Interviewer: What surface does this binder cover?

Designer: A mostly helical face of a cyclic nucleotide-binding domain-containing protein from unclassified Armatimonadota, where hydrophobic side chains lie among charged ones. All structures and outcomes here are computed, not measured.

Interviewer: The target reads: MGLLENLRHSYLVEGLTNDEIAAVASVADEMSFAADEDIIREGELATEIYVLLEGKVRVTTSTGEIIARLGPGAVFGELALFQHDDRTATVTADTAAVLARASASSLNALIDSNPGAGVKVLRNLGKTLCQRLRSSNVQLEAVLASL

The starting 94-residue minibinder reads: SEAEKLKRKIDNFLSKLDSQQNYYLRKIEKSKFSDKLKKKLKDILNNVFDDVRALLKIGKFLAGFPINGKEYNDDVAEFNDIMSKYDAIIAKGQ

Here is the predicted structure of the unmutated complex.
Amino acid sequence: MGLLENLRHSYLVEGLTNDEIAAVASVADEMSFAADEDIIREGELATEIYVLLEGKVRVTTSTGEIIARLGPGAVFGELALFQHDDRTATVTADTAAVLARASASSLNALIDSNPGAGVKVLRNLGKTLCQRLRSSNVQLEAVLASL
Amino acid sequence: SEAEKLKRKIDNFLSKLDSQQNYYLRKIEKSKFSDKLKKKLKDILNNVFDDVRALLKIGKFLAGFPINGKEYNDDVAEFNDIMSKYDAIIAKGQ
Repeated sequence: MGLLENLRHSYLVEGLTNDEIAAVASVADEMSFAADEDIIREGELATEIYVLLEGKVRVTTSTGEIIARLGPGAVFGELALFQHDDRTATVTADTAAVLARASASSLNALIDSNPGAGVKVLRNLGKTLCQRLRSSNVQLEAVLASL
Repeated sequence: SEAEKLKRKIDNFLSKLDSQQNYYLRKIEKSKFSDKLKKKLKDILNNVFDDVRALLKIGKFLAGFPINGKEYNDDVAEFNDIMSKYDAIIAKGQ
């Protein structure tokens, strides 16, 4: 099963043409992780974006609280596209996992050189962030009420 | 234009985020909570502000490429709804 075929089902490339998806695949490589292996560690510089192709991953805070579990097609690490801050959470393989990995710089360059694909990719990321922020606003309100 | 109005609204939000975030980080640090709980609360706060920054940057970029119609209107409505709720939460805590 090839990287191009696996990427086709991700939220990142929803609505892109086959040629546009191939362009995204051209700046990515495939990575494999064993169960319980960390993919992203809190505190690391955010430079890479991942698409989960096979398996499951979990997202945990610095206190070990699991805040999300993700399956094939999910995108994570995407904030690297917008800022150069340290990672704020750890992402760990729940099962043996296969991922597509792209550097933020390579994906930004692709977005700049192919604006048609770039707009679609950014709109797909925006929809994911909107969904995440609905849940995050509830958490934020609870934090601020405790102060 | 509508695009320029949206970009200015987004810039206004962006200009306030660092001070808003730092204000609440200081309140958490000065609290009587345990160090573990302070860390957890700071992680939540930082993650939310990171997501808000990312959404604002995406929105600003996309404002330059408006797609007229229902899809665009739905996206703008969703963005405005989320940001108004964020703004209300921040104002309540100050």

Hypothetically, would the binder mutation Lys40→Glu make binding worse or better?

Designer: Lys40, in the binder's second helix, forms a salt bridge with target Glu65. Predicted binding is neither better nor worse, so the start remains the working design. Like charges now meet, suggesting that the bridge matters little.

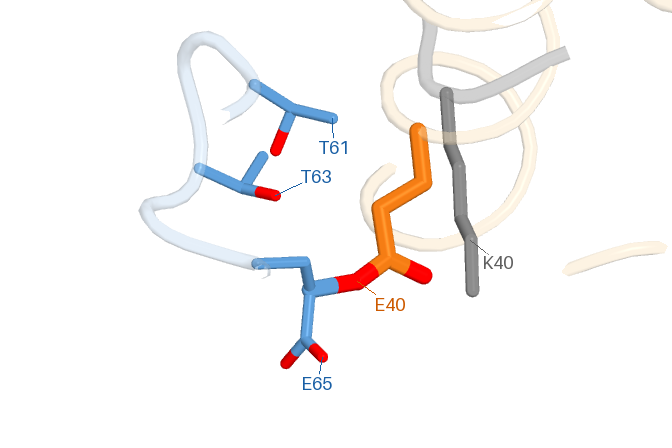
Lys40→Glu, old side chain gray and new orange, with target Thr61, Thr63 and Glu65 in blue. In every panel, a dashed line is a polar contact in that particular model; the discussion ignores those that don't recur across predictions.

Interviewer: What consequence does Glu71→Ser have?

Designer: Glu71, in the third helix, pairs with target Arg123. Modelled binding is essentially unchanged. Serine only grazes the arginine, so this bridge also seems dispensable.

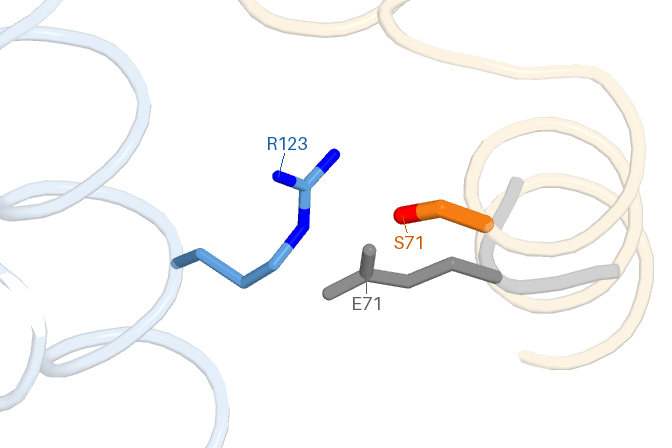
Glu71→Ser beside target Arg123.

Interviewer: Does Asp43→His strengthen the hold?

Designer: Asp43, in the second helix, hydrogen-bonds to target Ser62 near target Glu42. No, predicted binding stays roughly level. Histidine meets target Thr61 and bonds to the backbone of target Thr88, perhaps an even trade.

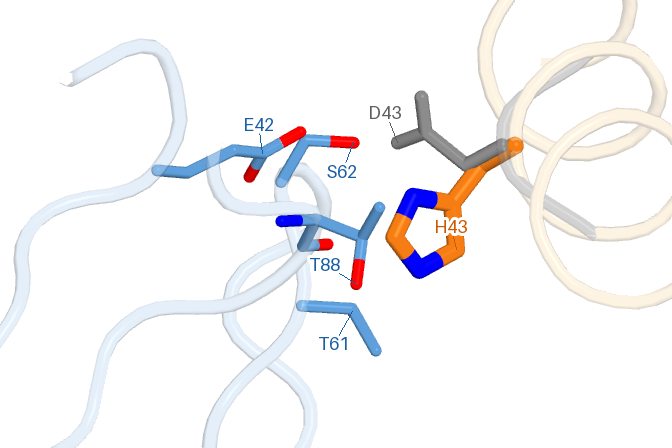
Asp43→His with target Glu42, Thr61, Ser62 and Thr88.

Interviewer: Would Asn47→His/Ile90→Tyr make binding worse or better?

Designer: Asn47 hydrogen-bonds to target Thr88, while Ile90, in the third helix, skims target Leu140 and Leu144. Worse, by prediction. Neither replacement keeps a stable contact. The lost bond may matter, but this round cannot separate the mutations.

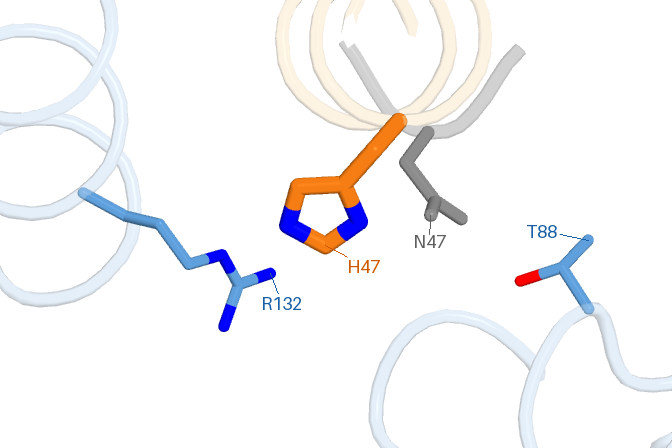
Asn47→His with target Thr88 and Arg132.

Interviewer: What follows from Leu45→Ile/Ile89→Asp?

Designer: Leu45 brushes target Leu140 and Leu144, and Ile89 rests against target Asn137, Leu140 and Glu141. Computed binding hardly moves. Asp89 loses those contacts while Ile45 reaches target Val143, possibly compensating.

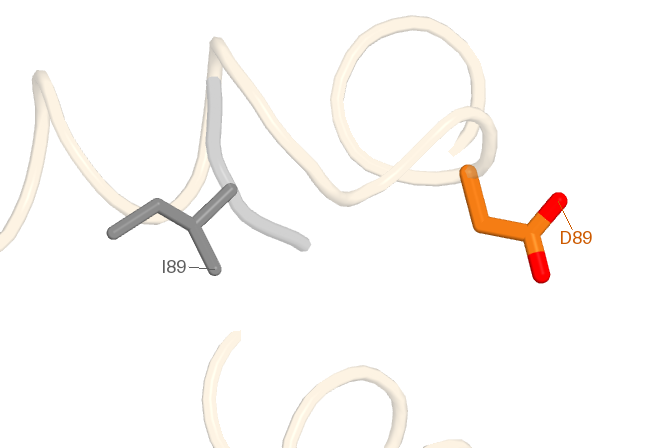
Ile89→Asp, with no target residue near enough to draw.

Interviewer: Does Asp50→Ser/Phe61→Tyr tighten the grip?

Designer: Both sit in the second helix, Asp50 against target Leu79 and Phe61 against target Leu122. Yes, predicted binding strengthens, and this becomes the working design. Ser50 makes only glancing contact, while Tyr61 keeps target Leu122 and adds target Ile111. Tyrosine's reach may help, as may removing a charge beside a leucine, but neither is tested alone.

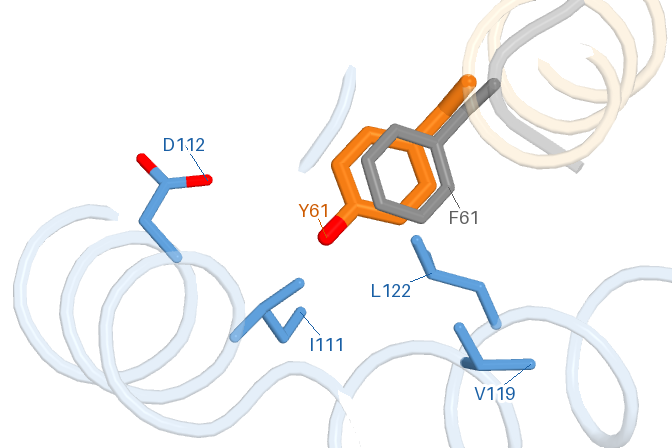
Phe61→Tyr with target Ile111, Asp112, Val119 and Leu122.

Interviewer: Would Tyr24→Ile/Ile58→His be worse or better than that?

Designer: Tyr24, in the first helix, touches target Leu144. Ile58, in the second, nestles among target Phe82, Leu122 and Leu125. Expected binding is worse. Ile24 loses contact, His58 bonds to the backbone of target Leu122, and the binder shifts. A polar ring probably suits that hydrophobic patch poorly, though either mutation could be responsible.

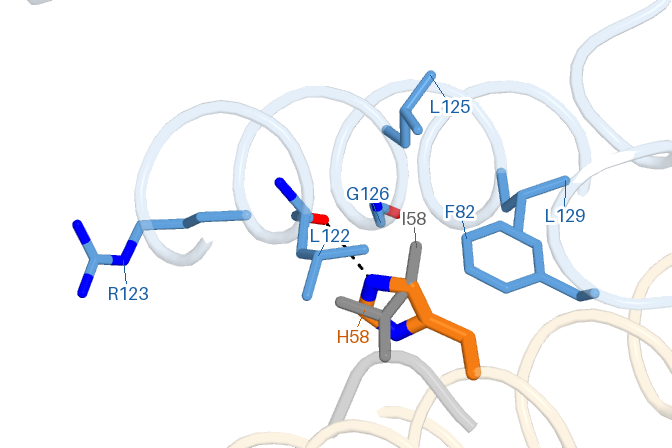
Ile58→His with target Phe82, Leu122, Leu125 and Gly126.

Interviewer: What does Asp51→Glu do?

Designer: Asp51 lies against target Leu129 and Leu133 and forms a salt bridge with target Arg132. Predicted binding is much the same. Glutamate touches all three but trades the bridge for a hydrogen bond to target Ser136, apparently gaining nothing overall.

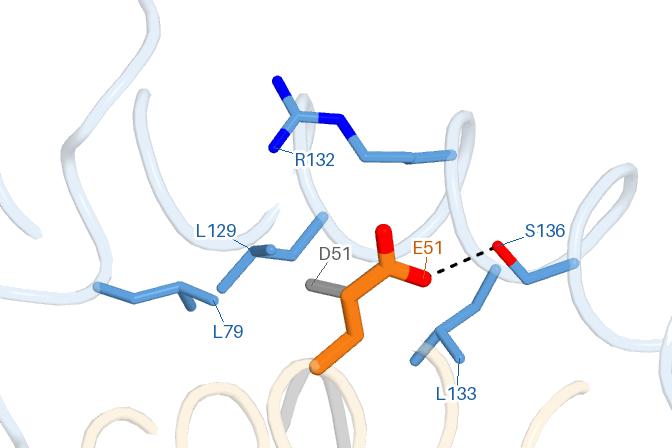
Asp51→Glu with target Leu129, Arg132, Leu133 and Ser136.

Interviewer: Does Ala54→Asp strengthen binding?

Designer: Ala54 sits against target Phe82. No, modelled binding gets far weaker. Aspartate meets target Leu79 instead, and contacts with target Ser62, Thr88 and Gln139 disappear. A larger, charged group is probably hard to accommodate here, since it must shed water without a compensating partner.

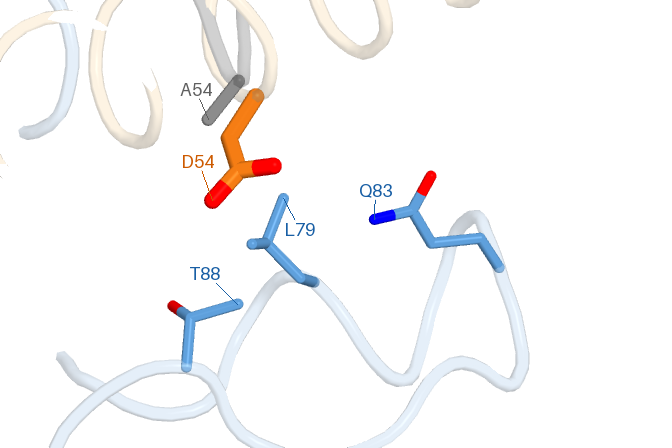
Asp54 replacing alanine (Ala54→Asp), with target Leu79, Gln83 and Thr88.

Interviewer: Would Lys57→His hurt or help?

Designer: Lys57 leans on target Phe82 and hydrogen-bonds to its backbone. Neither, in the prediction. Histidine keeps the contact without the bond, suggesting that the bond is optional.

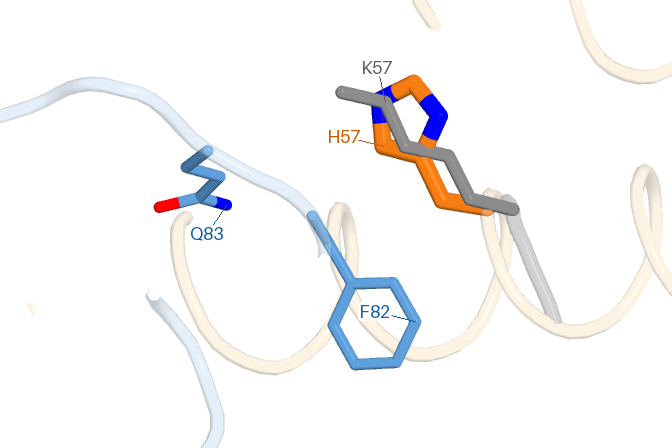
Lys57→His beside target Phe82 and Gln83.

Interviewer: What is the consequence of Val48→Ala/Ile58→Asp?

Designer: Val48 touches target Ser136 and Leu140, and Ile58 still sits among target Phe82, Leu122 and Leu125. Predicted binding becomes weaker. Ala48 merely grazes target Leu133, Asp58 retains only the phenylalanine, and the binder shifts. Both polar replacements at position 58 fit a need for hydrophobic bulk, although each comes with another mutation.

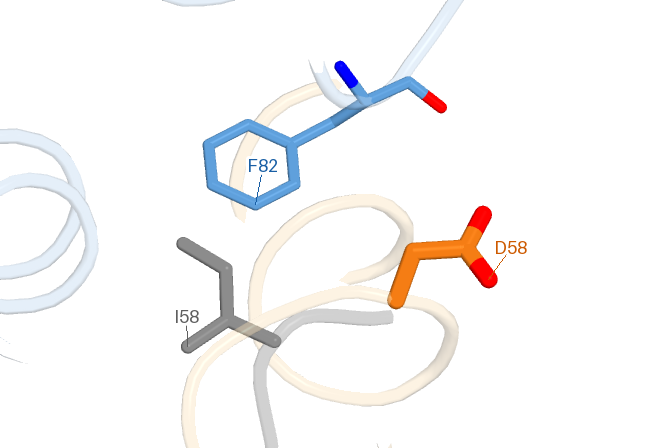
Ile58→Asp beside target Phe82.

Interviewer: Does Ser50→Leu improve the hold?

Designer: Ser50 lightly brushes target Leu79 and Gln83. No, computed binding stays about where it was, so serine remains. Leucine settles against both, plus target Thr88, and the contacts don't explain why that brings no gain.

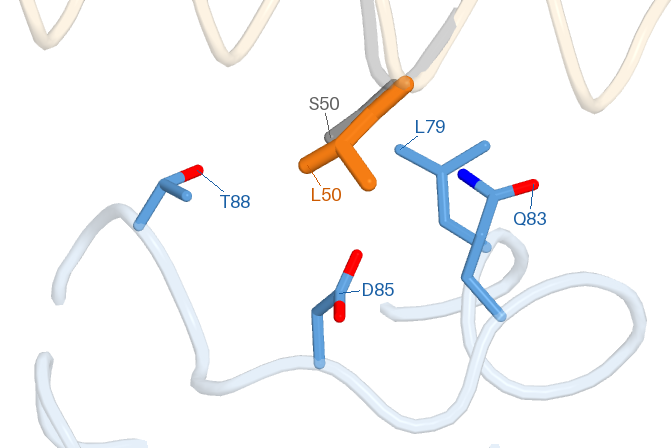
Ser50→Leu with target Leu79, Gln83, Asp85 and Thr88.

Interviewer: Would Phe65→Gln make binding worse or better?

Designer: Phe65, in the loop after the second helix, covers target Pro115 and Val119. Better, by prediction, and it joins the working design. Glutamine keeps only the valine contact, while binder Ile67 now meets target Arg123. The loop may settle more favorably, but the contacts give no clear explanation.

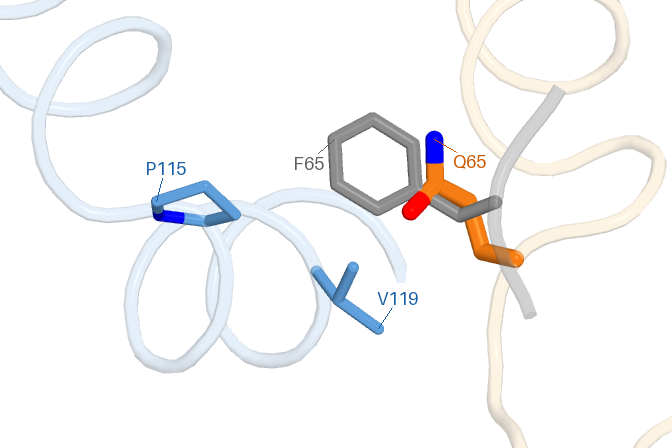
Phe65→Gln with target Pro115 and Val119.

Interviewer: What effect does Asp51→Val have?

Designer: Asp51 still pairs with target Arg132, beside target Leu129 and Leu133. Predicted binding becomes stronger, so this is carried forward. Valine touches all three without a salt bridge. Binder Asn47 gains a hydrogen bond to that arginine, while first-helix contacts fall away. Since glutamate made no difference, I infer that this leucine-lined spot prefers a nonpolar group to an acid.

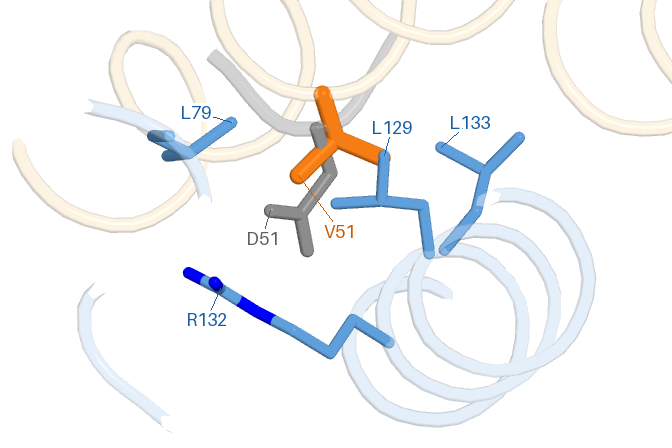
Asp51→Val with target Leu79, Leu129, Arg132 and Leu133.

Interviewer: Does Phe33→Met/Lys85→Glu strengthen the hold?

Designer: Phe33, in a loop, touches target Leu147. Lys85, in the third helix, hydrogen-bonds to target Asn137, lies along target Leu140 and Leu144, and pairs with target Glu141. No, modelled binding gets far weaker. Both replacements make only faint contact. Reversing the charge near target Glu141 is a plausible cause, but losing the aromatic ring may contribute.

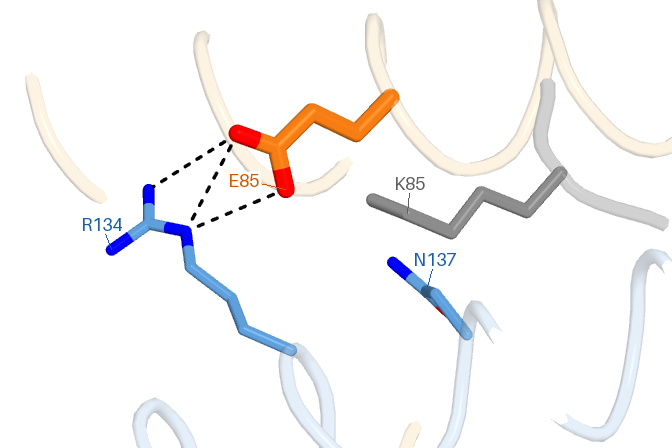
Lys85→Glu with target Arg134 and Asn137.

Interviewer: Would Asn47→Ser leave binding worse or better?

Designer: Asn47 now hydrogen-bonds to target Arg132 and Ser136. Neither, as predicted, so asparagine stays. The shorter serine scarcely reaches them, suggesting that these bonds add little.

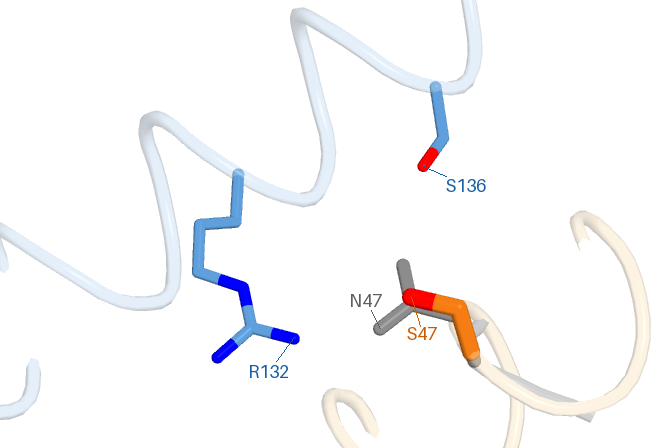
Asn47→Ser with target Arg132 and Ser136.

Interviewer: Which design comes out best overall?

Designer: The one carrying Asp50→Ser/Asp51→Val/Phe61→Tyr/Phe65→Gln, predicted to bind far better than the start, with a confidently modelled interface. It reads: SEAEKLKRKIDNFLSKLDSQQNYYLRKIEKSKFSDKLKKKLKDILNNVFSVVRALLKIGKYLAGQPINGKEYNDDVAEFNDIMSKYDAIIAKGQ

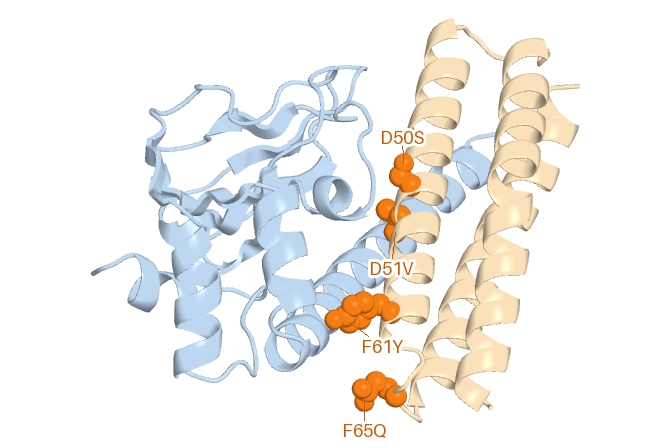
The final complex, target pale blue and binder pale orange, with side chains that differ from the start as orange spheres.

Interviewer: What does this target want from a binder?

Designer: The predictions favor a hydrophobic stripe along the binder's second helix. That means nonpolar Val51 against target Leu129 and Leu133, small Ala54 against target Phe82, bulky Ile58 against target Leu122 and Leu125, and aromatic Tyr61 reaching target Ile111. Position 50 accepts serine or leucine, and loop position 65 does better with glutamine than phenylalanine. The predictions also favor keeping Phe33 against target Leu147 and positive Lys85 beside target Glu141, though those two are only tested together.

They argue against aspartate at binder position 54 and, less certainly, against polar residues at 58 or an acid at 85. Individual polar contacts at 40, 57 and 71 appear expendable, so the predicted priority is to keep the target's hydrophobic patches covered with side chains that fit.